A binder at this site has to cover greasy aromatic side chains while satisfying the acidic groups and loop backbone that lie among them. The target is a Bacteroidota cAMP-binding domain, of the kind found in CRP or in the regulatory subunits of cAMP-dependent protein kinases, and the binder is a nanobody. All structures here are predicted, and the changes in binding come from a computational model's assessment of them, not from measurement.

Target sequence: MAKELIDHFRNYIALDTEEAEQIMGFFQSKNCRKREELVATGTKSKFHFFVVKGCLRMFFTDQKGNEQTIQFAIENWWLTDYFAFENQMTMGFTIQALEQTNVFQITYKDQEKLLKQFPKLERYFRLIYQRAYSASQLRTKYFYDFSREEFYHHFNDNFPEFTRRIPQHILASFLNMTPEYLSEIKSKKRS

Starting nanobody: QVQLVESGGGSVQAGGSLRLSCAASGSTSSLFIAGWFRQAPGKEREGVAALLPGSGIQYYANSVKGRFTVSLDNAKNTVYLQMNSLKPEDTALYYCAAAGKGGFGSGSRSSMQYWGQGTQVTVSA

Numbering is sequential along each chain, with no antibody scheme, and residues belong to the binder unless marked as the target's. At the start, Y59 in CDR2 hydrogen-bonds to target D81 and lies against target F83, A84, M89, M91 and G92. Nearby, I57 covers target F60, G92 and F93, while I33, A50, F104 and M112 gather around target F83. Framework residues Y60 and K65 hydrogen-bond to target T90 and G42, respectively. Each trial mutates the baseline, meaning the best design so far.

## Trial 1: positions 32, 54, 105 and 108

The mutations are F to A at position 32 in CDR1, G to K at position 54 in CDR2, and G to E at position 105 and S to R at position 108 in CDR3. By the model, the variant is more likely to bind, and it becomes the baseline.

E105 reaches target Y133, where glycine had no lasting contact. R108 only grazes target E86, as serine did, but its positive charge may suit that acid. Positions 32 and 54 have no stable partner before or after. The CDR3 mutations offer the more obvious explanation, though neither is isolated.

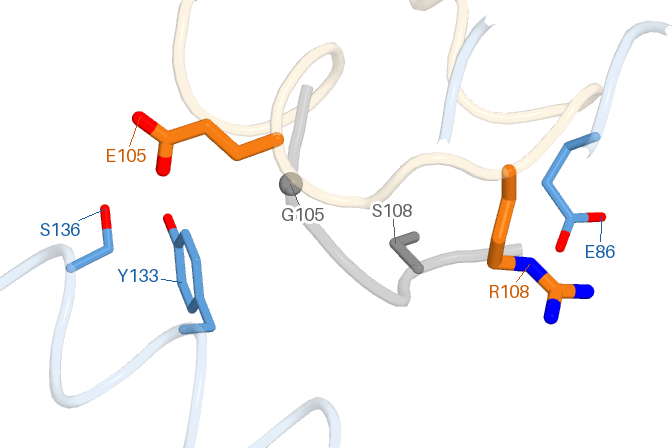
S to R at position 108 and G to E at position 105, with old side chains in gray, new ones in orange, and target E86, Y133 and S136 in blue. These views use one predicted model apiece and draw its polar contacts as dashes; the discussion ignores those that don't recur across predictions.

## Trial 2: position 103

G to A at position 103 in CDR3 leaves the predicted likelihood of binding about the same, and the baseline stands. Neither residue holds a contact with the target. A hydrogen bond appears between binder R109 and target Y108, without evident benefit.

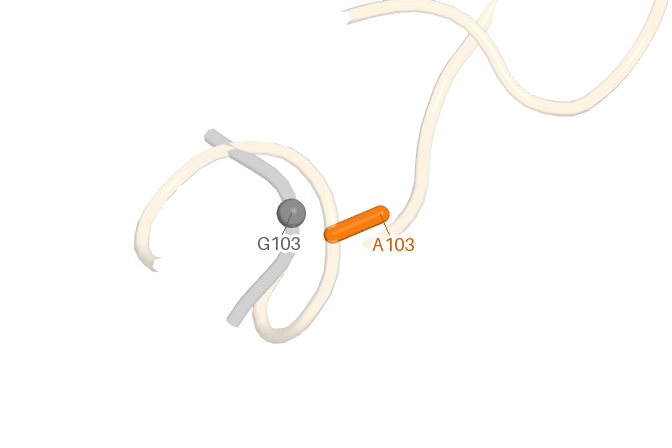
G to A at position 103, with no target residue near enough to draw.

## Trial 3: position 108

With R to D at position 108 in CDR3, the model finds the nanobody less likely to bind, so arginine stays. The light contact with target E86 disappears, and a new one between K65 and target T90 does not compensate. Placing one carboxylate near another plausibly turns attraction into repulsion.

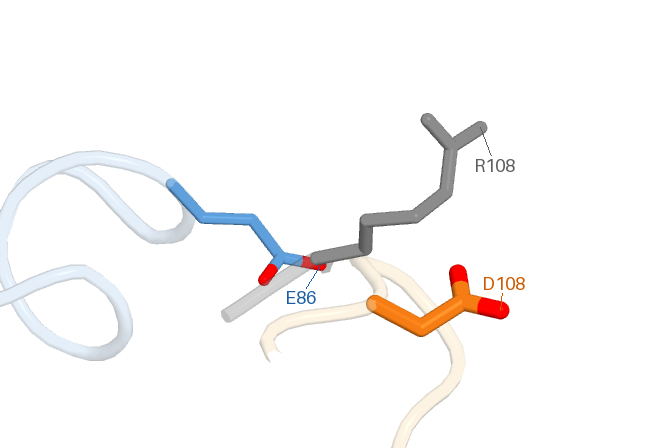
R to D at position 108, shown with target E86.

## Trial 4: positions 53, 99 and 106

P to V at position 53 in CDR2 comes with A to G at position 99 and S to T at position 106 in CDR3. Binding is less likely by the model, and the set is dropped.

None of these positions engages the target steadily in either design, yet E105 loses its contact with target Y133. An indirect change in loop shape could be responsible, since removing proline and adding glycine both loosen a backbone.

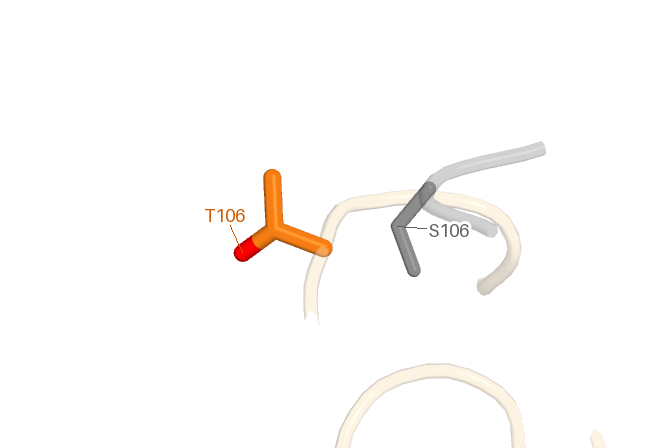
S to T at position 106, with no target residue within drawing range.

## Trial 5: position 57

I to M at position 57 in CDR2 makes the design far less likely to bind in the model, and it is rejected. Isoleucine fits against target F60, G92 and F93, whereas the methionine variant cannot be placed reliably on the target. Both residues are hydrophobic, which suggests that this patch needs the compact, branched shape of isoleucine.

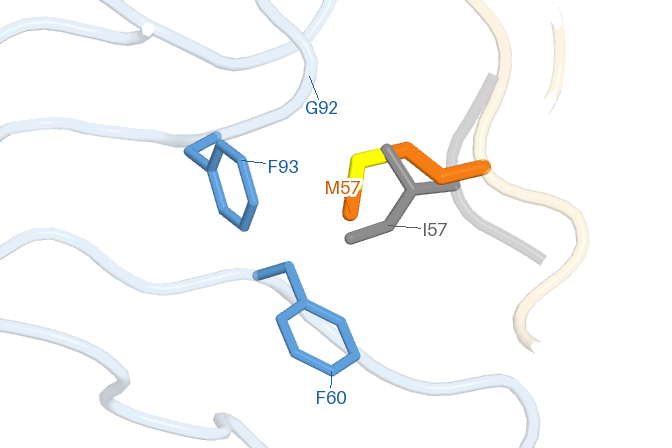
I to M at position 57, beside target F60, G92 and F93.

## Trial 6: positions 28, 32, 105 and 113

CDR1 takes T to I at position 28 and A to F at position 32, while CDR3 takes E to V at position 105 and Q to D at position 113. The model rates this variant far less likely to bind, leaving the baseline unchanged.

No dependable complex emerges. Of the replaced residues, only E105 has a steady partner, target Y133. Valine may be too short to reach it, but the other mutations could also disturb the loops.

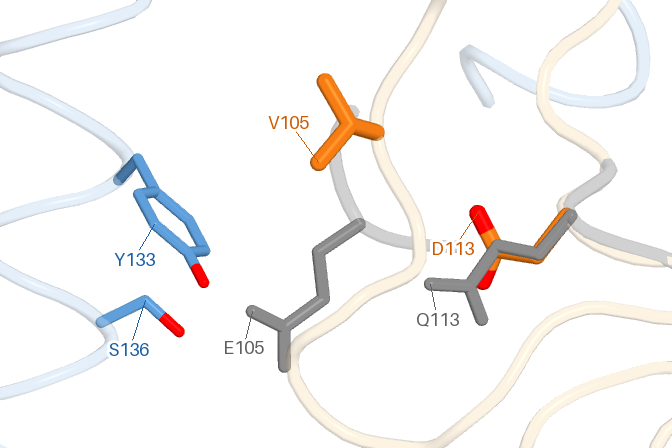
E to V at position 105 and Q to D at position 113, with target Y133 and S136.

## Trial 7: positions 58, 59 and 109

This trial combines Q to N at position 58 and Y to F at position 59 in CDR2 with R to G at position 109 in CDR3. Predicted binding becomes far less likely, and none is kept.

Phenylalanine retains the ring of Y59 but lacks the hydroxyl that bonds to target D81. Glycine removes the side chain resting on target E86, while Q58 only brushes target G92. Either of the first two losses could matter, but the variant has no trustworthy placement to inspect.

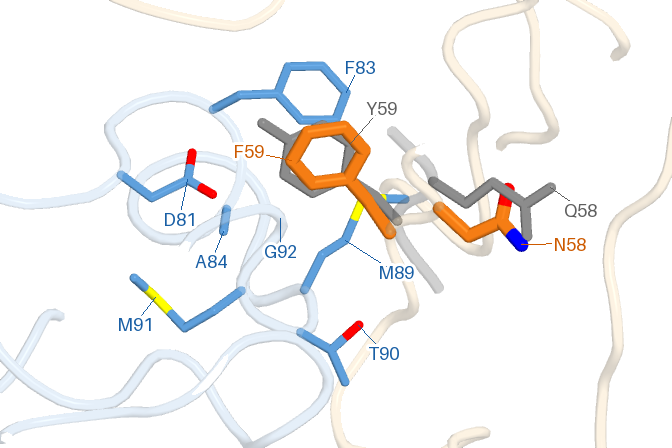
Y to F at position 59 and Q to N at position 58, among target D81, F83, A84 and M89 to G92.

## Trial 8: positions 59, 104, 105 and 107

Y to P at position 59 in CDR2 joins three CDR3 mutations: F to H at position 104, E to W at position 105 and G to S at position 107. The result is far less likely to bind, by the model, and is discarded.

Its position on the target is uncertain. Proline removes both the ring and the hydroxyl of Y59 and may distort the strand. Histidine is a more polar partner for target F83, tryptophan adds bulk near target Y133, and serine might crowd a spot where glycine skims target Y82, F83 and E86.

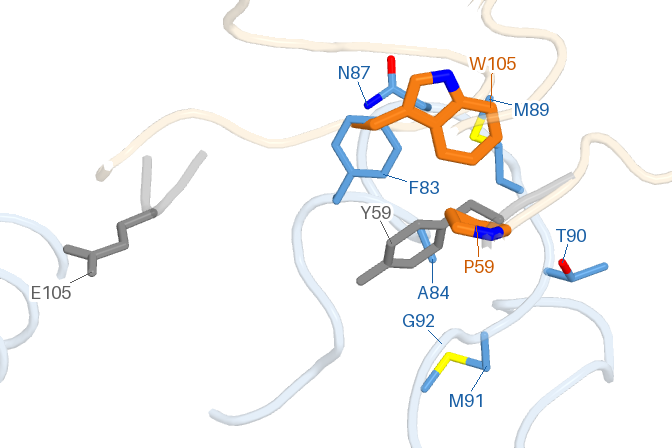
Y to P at position 59 and E to W at position 105, with target F83, A84, N87 and M89 to G92.

## Trial 9: positions 99, 103 and 106

Within CDR3, the mutations are A to G at position 99, G to A at position 103 and S to T at position 106. Together they make binding more likely in the model, and all three enter the baseline.

A103 now lightly meets target F83, and T106 brushes target Y82 and E86. The firmer gains lie elsewhere: F104 extends to target F93, the G107 backbone hydrogen-bonds to target N87, and K65 settles against target T90. M112 leaves target F83.

A103 alone is neutral in trial 2, and the other two fare worse alongside V53 in trial 4. The benefit therefore seems to depend on the combination, perhaps through a reseating of CDR3.

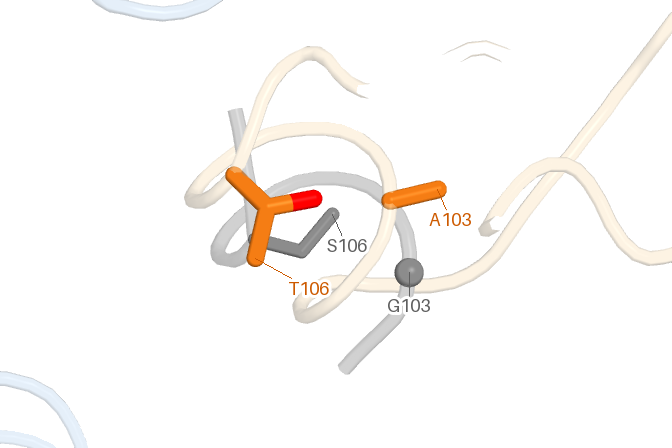
S to T at position 106 and G to A at position 103, with no target residue close enough to appear.

## Trial 10: positions 59, 102 and 108

Y to F at position 59 in CDR2 is paired with G to D at position 102 and R to S at position 108 in CDR3. The model judges binding far less likely, so the baseline holds.

The prediction settles on no clear complex. Again the hydroxyl that bonds to target D81 is missing, now along with the positive charge near target E86. G102 has no steady contact, though aspartate could constrain the loop. The parallel with trial 7 points toward the hydroxyl without isolating it.

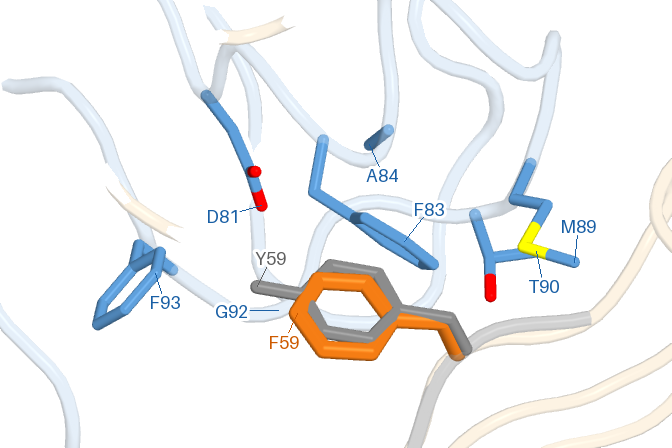
Y to F at position 59, with target D81, F83, A84, M89, T90, G92 and F93.

## Trial 11: positions 102, 106, 108 and 109

CDR3 receives G to R at position 102, T to V at position 106, R to T at position 108 and R to G at position 109. This design is computed to be far less likely to bind and is set aside.

The old contacts are faint: T106 with target Y82 and E86, R108 with target E86, and R109 with target N87. They do not readily explain why the variant loses any reliable placement. Moving both charge and glycine flexibility along the loop may change its shape.

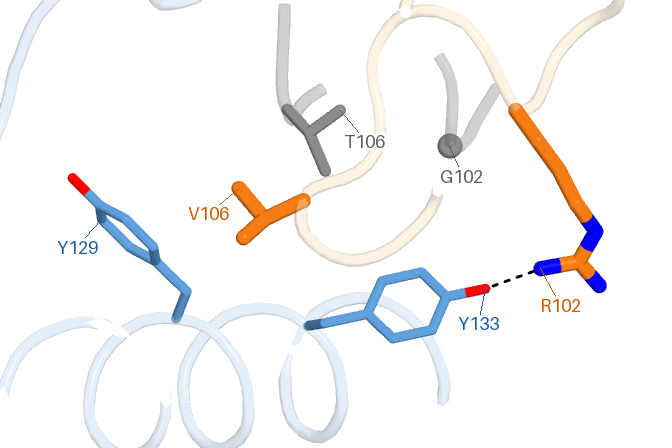
T to V at position 106 and G to R at position 102, with target Y129 and Y133.

## Trial 12: positions 55, 59 and 107

S to T at position 55 and Y to D at position 59 in CDR2 accompany G to S at position 107 in CDR3. By the model, the nanobody is far less likely to bind, and the mutations are not retained.

No bound arrangement is convincing. Aspartate gives up the broad packing of tyrosine and would face target D81 with a like charge, making it the chief suspect. The contact of S55 with target F60 and the backbone bond from G107 to target N87 may also suffer.

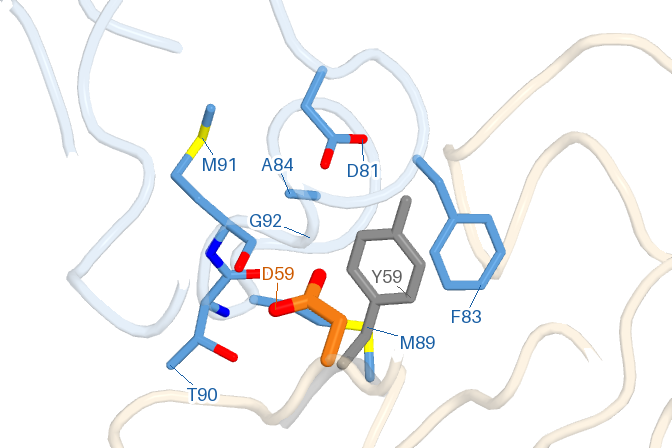
Y to D at position 59, near target D81, F83, A84 and M89 to G92.

## Trial 13: positions 58, 104, 107 and 108

Here Q to E at position 58 in CDR2 comes with F to L at position 104, G to S at position 107 and R to N at position 108 in CDR3. Modelled binding is far less likely, and the baseline remains.

L104 keeps no stable contact where phenylalanine lay against target F83 and F93. Position 107 trades its backbone bond to target N87 for contact with target Y129, and M112 returns to target F83. E58 and N108 still graze target G92 and E86, respectively. The pattern suggests that CDR3 shifts and gives up its aromatic packing.

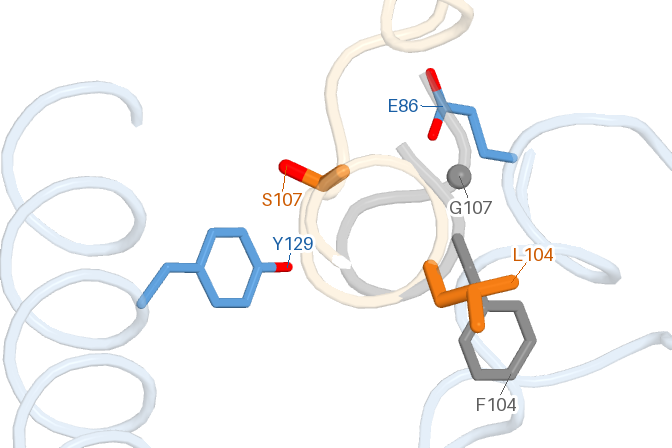
G to S at position 107 and F to L at position 104, with target E86 and Y129.

## Trial 14: position 28

T to I at position 28 in CDR1 yields a design that the model finds more likely to bind, and it becomes the baseline. Neither residue has a lasting target contact, so the contacts do not explain the gain. The result hints that this mutation is not the cause of the loss in trial 6, although the background differs.

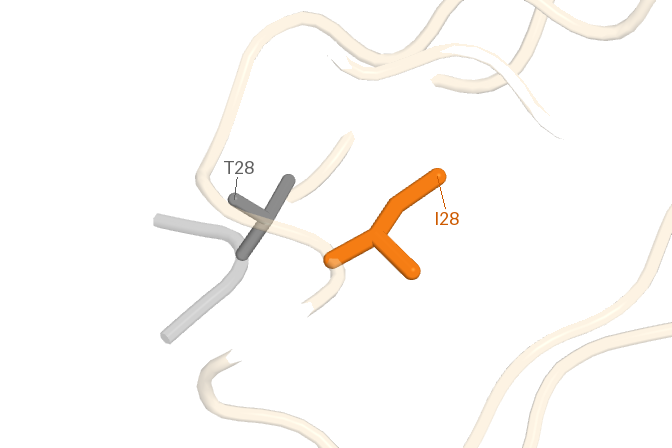
T to I at position 28, with no target residue close enough to show.

## Trial 15: positions 33, 104, 107 and 108

I to Y at position 33 in CDR1 is combined with F to Y at position 104, G to S at position 107 and R to S at position 108 in CDR3. The variant is predicted to be far less likely to bind and is not adopted.

It finds no well-defined seat on the target. I33 and F104 both lie against target F83, so tyrosines could crowd that patch or bury unsatisfied hydroxyls. The serines may also disturb the bond to target N87 and remove an attraction to target E86.

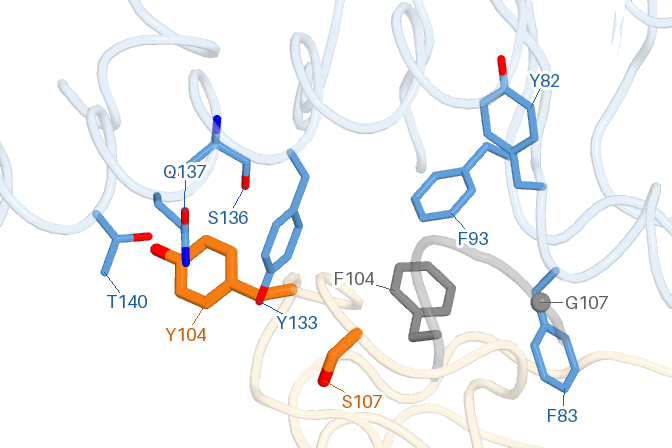
F to Y at position 104 and G to S at position 107, with target residues including Y82, F83, F93 and Y133.

## Trial 16: positions 59, 104, 106 and 107

The mutations are Y to V at position 59 in CDR2 and, in CDR3, F to W at position 104, T to A at position 106 and G to N at position 107. Binding is far less likely according to the model, and the baseline is kept.

The complex is too uncertain to show new contacts. Valine cannot replace the hydrogen bond to target D81, and tryptophan may be too large beside target F83 and F93. Alanine trims a residue that brushes target Y82 and E86, while asparagine could alter the backbone facing target N87.

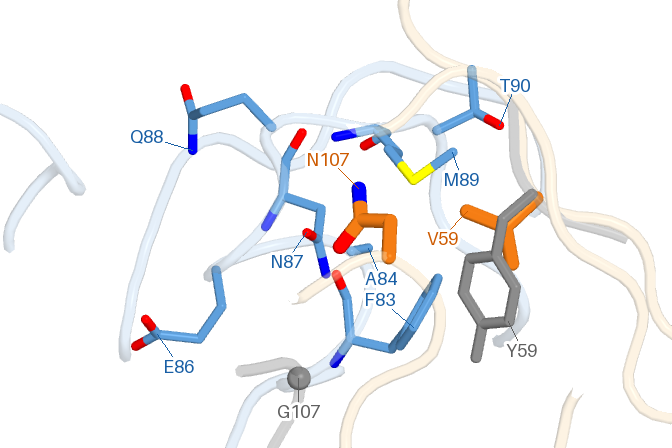
Y to V at position 59 and G to N at position 107, with target F83, A84 and E86 to T90.

## The resulting design

The best design is that of trial 14, which also carries the mutations of trials 1 and 9. By the model it is far more likely to bind than the starting nanobody, with moderate confidence in the predicted interface.

Final sequence: QVQLVESGGGSVQAGGSLRLSCAASGSISSLAIAGWFRQAPGKEREGVAALLPKSGIQYYANSVKGRFTVSLDNAKNTVYLQMNSLKPEDTALYYCAAGGKGAFETGRRSSMQYWGQGTQVTVSA

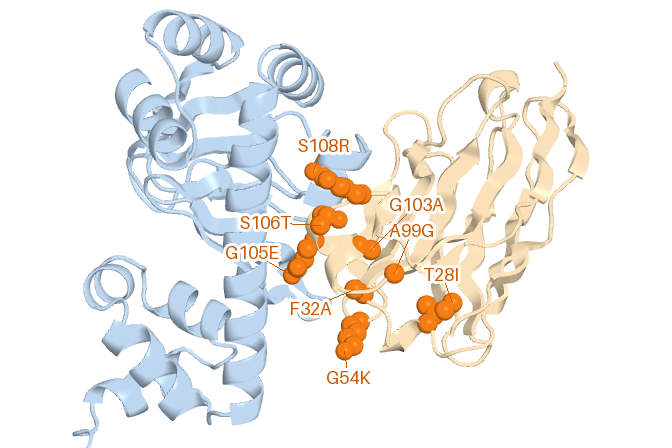
The whole final complex, with the target in pale blue, the binder in pale orange and side chains that differ from the start as orange spheres.

## What this target wants

The predictions favor closely fitted hydrophobic cover for target F60, F83 and F93, supplied chiefly by isoleucines at positions 33 and 57, tyrosine at 59 and phenylalanine at 104. Hydrogen bonds surround this core: Y59 to target D81, Y60 to target T90, K65 to target G42, and the G107 backbone to target N87. In the final design, K101 also bonds to target S136 and T140, and E105 to target S136. The model further favors arginine at 108 near target E86, the combination of G99, A103 and T106, and isoleucine at 28.

The clearest things to avoid are methionine at 57 and aspartate at 108, each tested alone. Every variant that replaces Y59, F104 or G107 is also predicted to be far less likely to bind, even with a close chemical relative. Those replacements always come with other mutations, so their individual costs are unknown, but the predictions favor leaving all three in place.